# Mutations in a minibinder against Fluviicola 3-oxoacyl-ACP synthase

The target was 3-oxoacyl-ACP synthase from Fluviicola.

Target sequence: MDKRTLFQLLTAGISEKITSLQADIADLQKGMTEDSKSSAGDKFETAREMAQQELVKLSKQLNEQHRLKSLLANQPIEHTLQVQPGSLVQTNKGLFLIGIPIGNNFFEGKKLTGIGLGAPLGQLLLHKKKADQVFFNNQQFIIEEIY

Starting binder sequence: SPSLLDKLFEALPNLDEEIKEDIDNFLMTGGEEYGGESTEEEKKEFEREYKEASEEDKKLIDMLKEVAEENKVKYGFYVFAAKLLKKRKEKRKQ

All structures and binding outcomes described here were predicted by computation, and none was measured in an assay.

## Helix 2 and the following loop

E32R, compared with the starting binder as the first template, was predicted to reduce affinity greatly. Binder Glu32, in the loop after helix 2, had rested against target Pro101 and hydrogen-bonded to the backbone of Gly116, Gly118 and Ala119. The mutant could not be placed reliably, probably because arginine cannot replace a carboxylate as an acceptor for backbone NH groups.

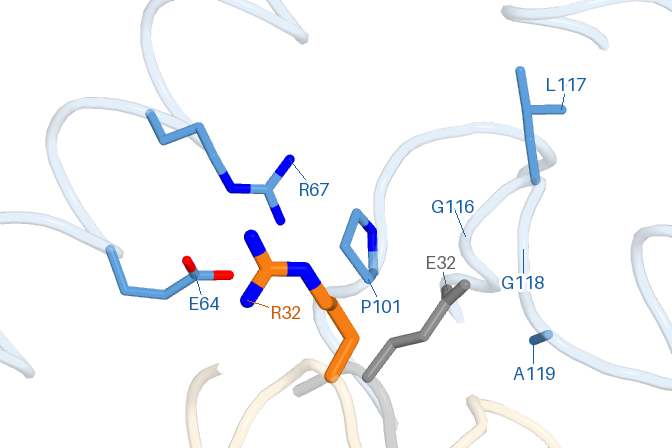
E32R near target Pro101, Gly116, Gly118 and Ala119, with the old side chain gray, the new one orange and target residues blue. Each close-up shows one of several predicted models, with close polar atoms joined by dashes; the description keeps to bonds found in a majority of the models.

When N25K was introduced, the computed verdict was essentially no change in binding. In helix 2, binder Asn25 had hydrogen-bonded to target Asn104, whereas lysine bonded to target Thr113. The exchange appeared even, and the template was kept.

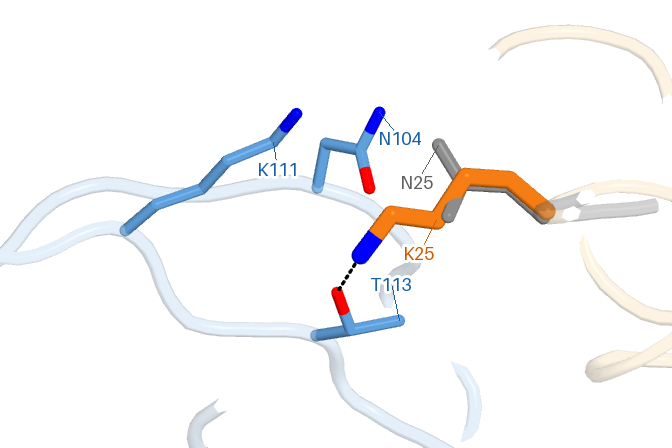
N25K beside target Asn104, Lys111 and Thr113.

Against the template, G30F/E42K lost heavily on predicted affinity and gave no dependable complex. Binder Gly30, in the loop, had grazed target Ala119 and Pro120, while binder Glu42, in helix 3, had formed a salt bridge with target Lys60. Crowding by phenylalanine or repulsion between lysines could have been responsible, but the two were not separated.

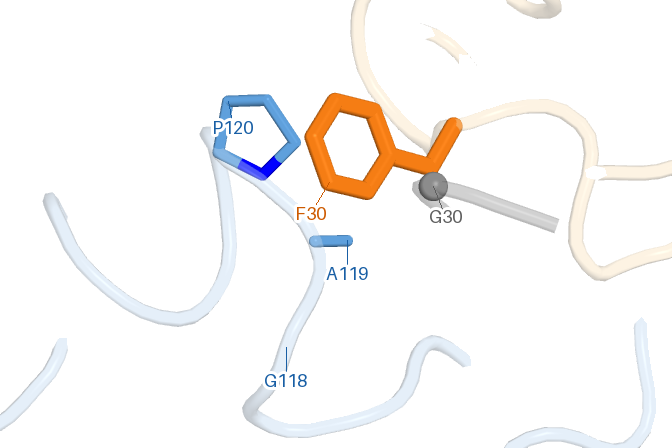
G30F near target Gly118, Ala119 and Pro120.

Modelled affinity following S38Q was maintained. Serine and glutamine at this loop position both only brushed target Lys60, so the longer side chain seemed to add nothing, and it was not adopted.

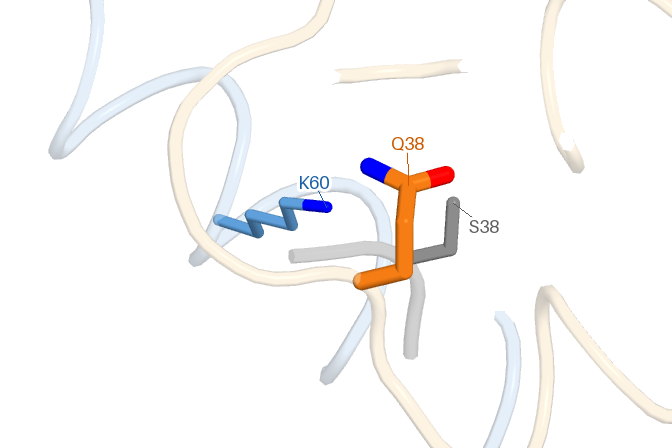
S38Q beside target Lys60.

P2E/E32P was a strongly affinity-reducing change in the prediction. Binder Pro2 had made only marginal contact with target Asn138, whereas Glu32 had held the target backbone through bonds that proline's side chain cannot make. No trustworthy binding mode emerged, and this pair alone could not assign the loss to either mutation.

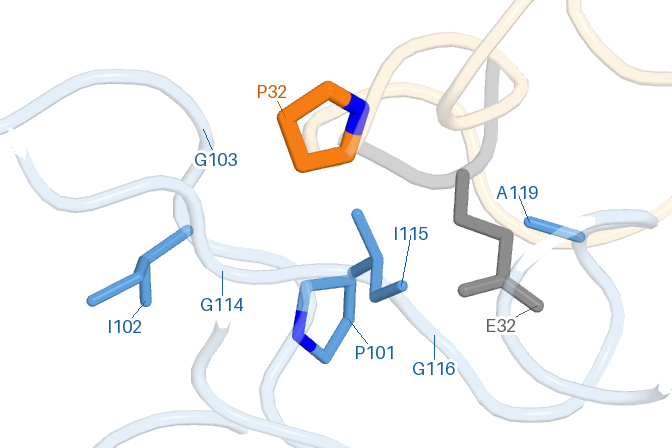
E32P near target Pro101, Ile115, Gly116 and Ala119.

E21Q/L27P was predicted to reduce affinity sharply relative to the template. In helix 2, binder Glu21 had formed a salt bridge with target Lys111, and binder Leu27 had leaned on target Phe136. The mutant's position on the target was uncertain. Proline may have distorted the helix, although loss of the charge could also have contributed.

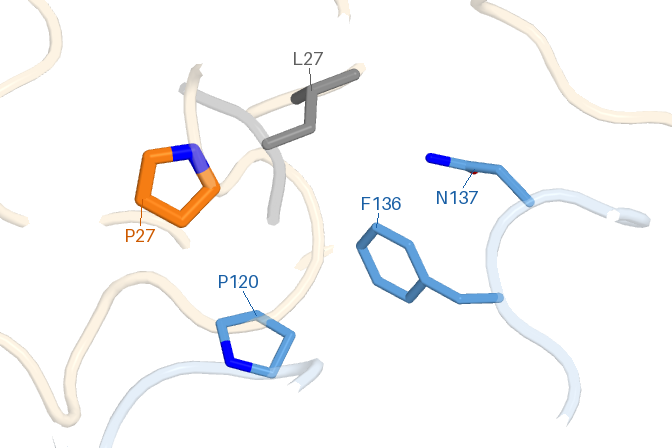
L27P laid onto the template's pose, near target Pro120, Phe136 and Asn137.

With E37D, the predicted verdict was no appreciable change, and the template stood. This loop residue hydrogen-bonded to target Lys60 through its backbone in both versions, which probably made side-chain length unimportant. Binder Asn71 also gained contact with target Phe136, without evident benefit.

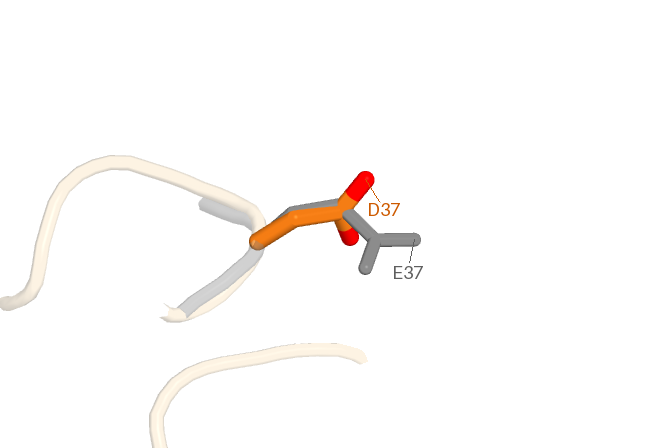
E37D, with no target residue close enough to be drawn.

E32P alone lost to the template by a wide margin on computed affinity. Without the carboxylate that had bonded to target Gly116, Gly118 and Ala119, the binder found no convincing placement, and proline may also have strained the loop. This mutation was therefore sufficient to explain the P2E/E32P result.

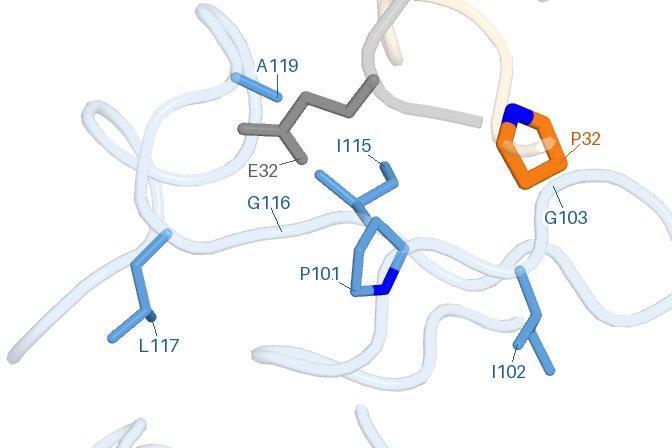
E32P laid onto the template's pose, near target Pro101, Gly116 and Ala119.

## The edge facing target Lys60

Predicted affinity following E42S increased, and this mutant became the template. Binder Ser42 made no lasting target contact, giving up the salt bridge to target Lys60, and binder Glu32 lost its hold on target Gly118. These losses did not explain the gain, but they suggested that the bridge was dispensable.

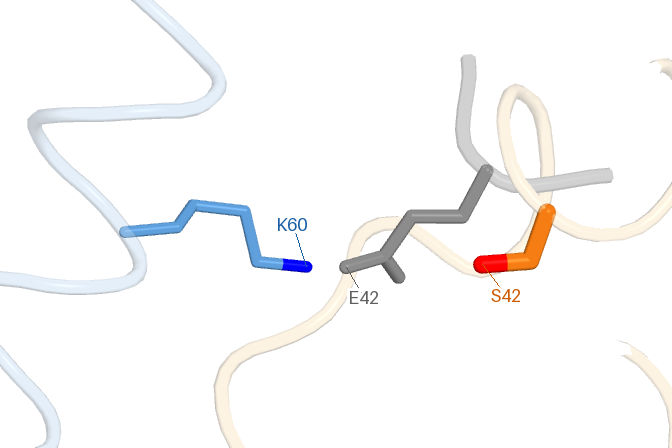
E42S beside target Lys60.

G36I was an affinity-reducing change when modelled on the new template. Binder Gly36 had lightly touched target Lys60, Gln61 and Glu64, and isoleucine settled against Glu64. The binder's Glu21 salt bridge to target Lys111, absent from this template, also reappeared. A branched, nonpolar side chain may have suited neither the loop's shape nor this charged surface.

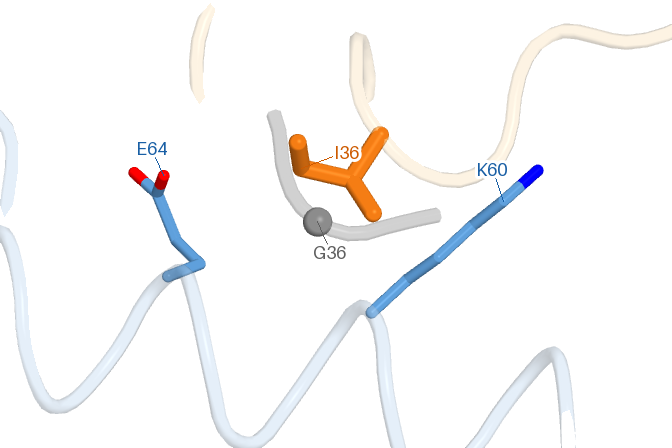
G36I near target Lys60 and Glu64.

## The hydrophobic patch and its surroundings

M28F, compared with the template, was predicted to reduce affinity. Binder Met28, in helix 2, lay against target Phe96, Leu121, Phe136 and Phe141 and shared a backbone hydrogen bond with Leu121. Phenylalanine kept all of these, so the contacts left the loss unexplained. A rigid ring may have fitted less well than a flexible chain.

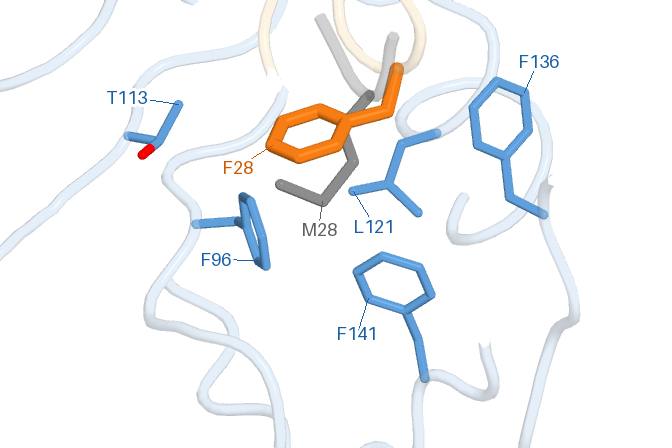
M28F among target Phe96, Leu121, Phe136 and Phe141.

When M28R was introduced instead, the computed verdict was improved binding, and the mutation was carried forward. Arginine gave up target Phe96 but retained the backbone bond and the packing with Leu121, Phe136 and Phe141. It added a hydrogen bond to target Gln139, as did binder Asp24. Its flexible stem probably stood in for methionine while its polar tip reached the rim of the patch.

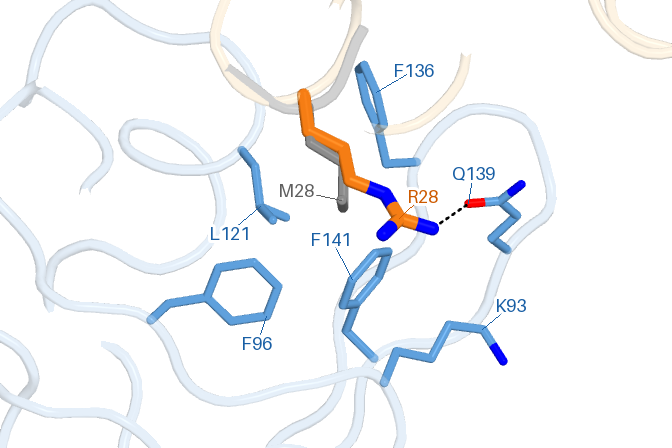
M28R among target Leu121, Phe136, Gln139 and Phe141.

Against this template, L5I/R28N lost on predicted affinity. Binder Ile5, in helix 1, touched target Asn137 as leucine had. Binder Asn28 still met target Leu121 and Phe136 but lost Phe141, Gln139 and the backbone bond to Leu121. Binder Ser1, Asp24 and Leu27 also lost their respective contacts with target Asn138, Gln139 and Phe136. Asparagine may have been too short, although its effect was not isolated.

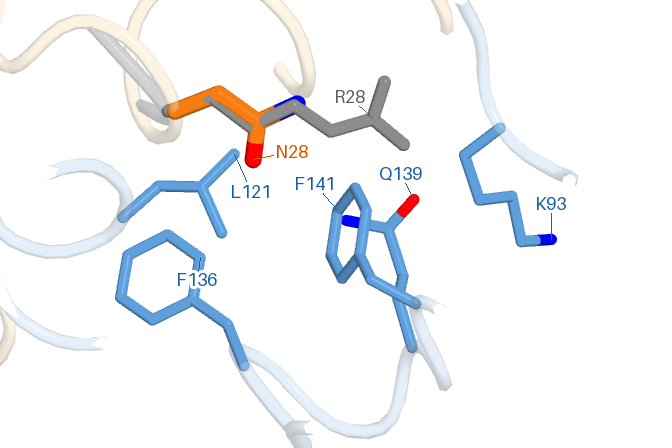
R28N near target Leu121, Phe136, Gln139 and Phe141.

Modelled affinity following D24N/E32D increased, and both mutations entered the template. Binder Asn24 kept the hydrogen bond to target Gln139, while the shorter Asp32 kept target Pro101 and the Gly116 backbone bond but released Ala119. Binder Glu21 regained its salt bridge with target Lys111, and binder Thr29 and Glu33 came against target Ile115 and Gly103, respectively. The binder may have seated more closely, but neither mutation could be credited alone.

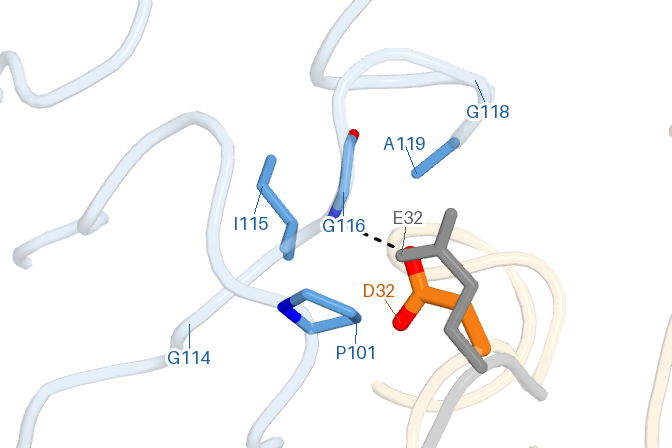
E32D near target Pro101, Ile115, Gly116 and Ala119.

N71L was predicted to be a severely affinity-reducing change. Binder Asn71, in helix 4, had hydrogen-bonded to target Asn137, and the mutant yielded no reliable bound structure. Leucine is similar in size but lacks the amide, which suggested that this polar contact mattered.

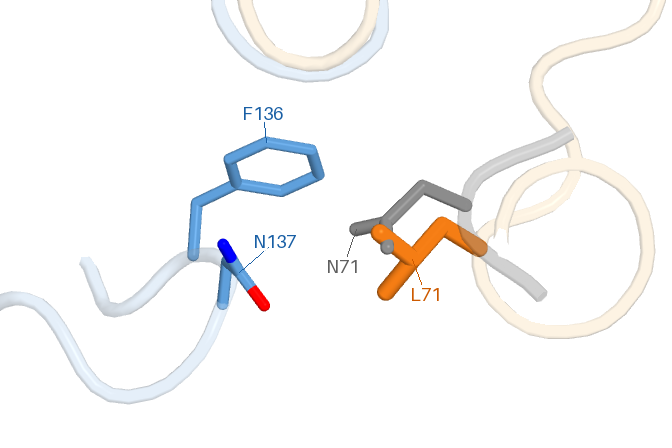
N71L beside target Phe136 and Asn137.

N25Q was predicted to preserve affinity and was not carried forward. In this template, binder Asn25 only skimmed target Asn104, Lys111 and Thr113. Glutamine hydrogen-bonded to Thr113, as lysine had earlier, again with no clear advantage.

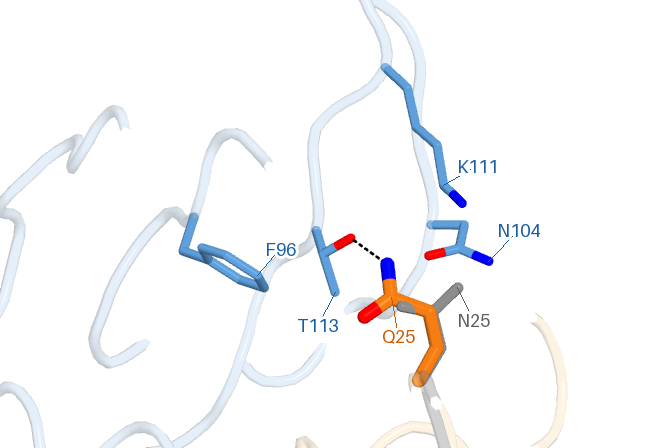
N25Q near target Asn104, Lys111 and Thr113.

With T29L, the computed verdict was a large impairment of binding. Leucine at this helix 2 position kept threonine's contact with target Ile115 and added Thr113. However, binder Asp32 lost target Pro101 and the Gly116 backbone bond, and binder Glu33 lost target Gly103. The bulkier side chain probably displaced the neighbouring loop.

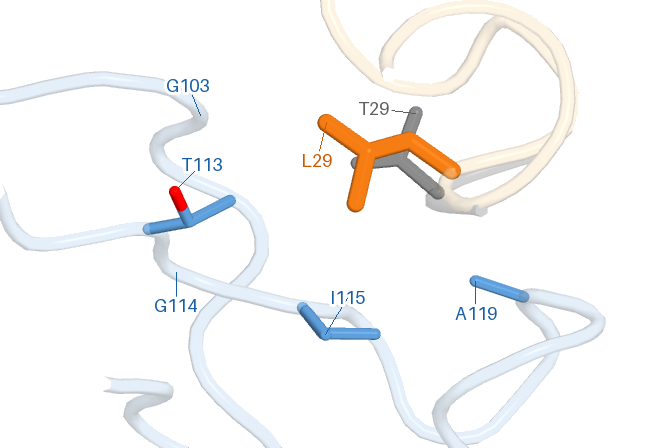
T29L near target Gly103, Thr113 and Ile115.

## The resulting interface

The best design carried D24N/M28R/E32D/E42S. It was predicted to bind far better than the starting binder, and its interface was modelled with confidence.

Final binder sequence: SPSLLDKLFEALPNLDEEIKEDINNFLRTGGDEYGGESTEESKKEFEREYKEASEEDKKLIDMLKEVAEENKVKYGFYVFAAKLLKKRKEKRKQ

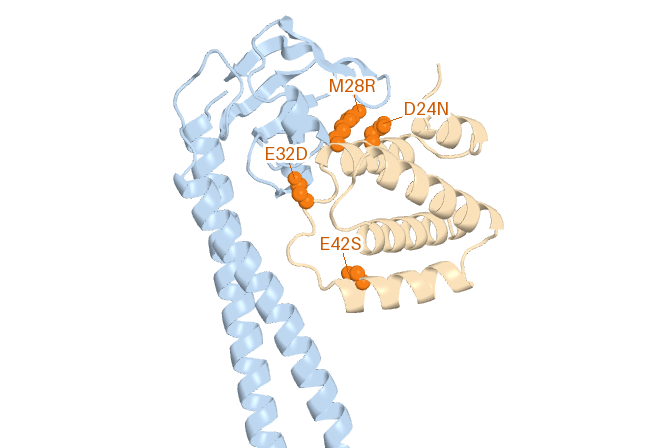
The whole final complex, with the target pale blue, the binder pale orange and side chains that differ from the start as orange spheres.

The predictions favored a binder anchored by helix 2 and the loop after it. At binder position 28, they favored a long, flexible side chain that covered target Leu121, Phe136 and Phe141 and reached Gln139 with a polar tip. Arginine served better than methionine, and phenylalanine worse. At position 32, they favored a carboxylate against the target backbone at Gly116, with aspartate alongside binder Asn24 in the best design. Between these anchors, the small Thr29 was preferred to leucine, and in helix 4 the hydrogen-bonding Asn71 was preferred opposite target Asn137.

Supporting contacts joined binder Glu21 to target Lys111, Asn24 to target Gln139, Leu27 to target Phe136, and the binder's N-terminal region to target Asn137 and Asn138, although none was tested alone. Binder positions 25, 37 and 38 tolerated the polar replacements tried, and position 42 did better with serine than with a salt-bridging glutamate.

The predictions argued against arginine or proline at binder position 32, added nonpolar bulk at 29 or 36, and leucine at 71. Proline at 27, asparagine at 28, phenylalanine at 30 and lysine at 42 were also suspect, but only on the evidence of double mutants.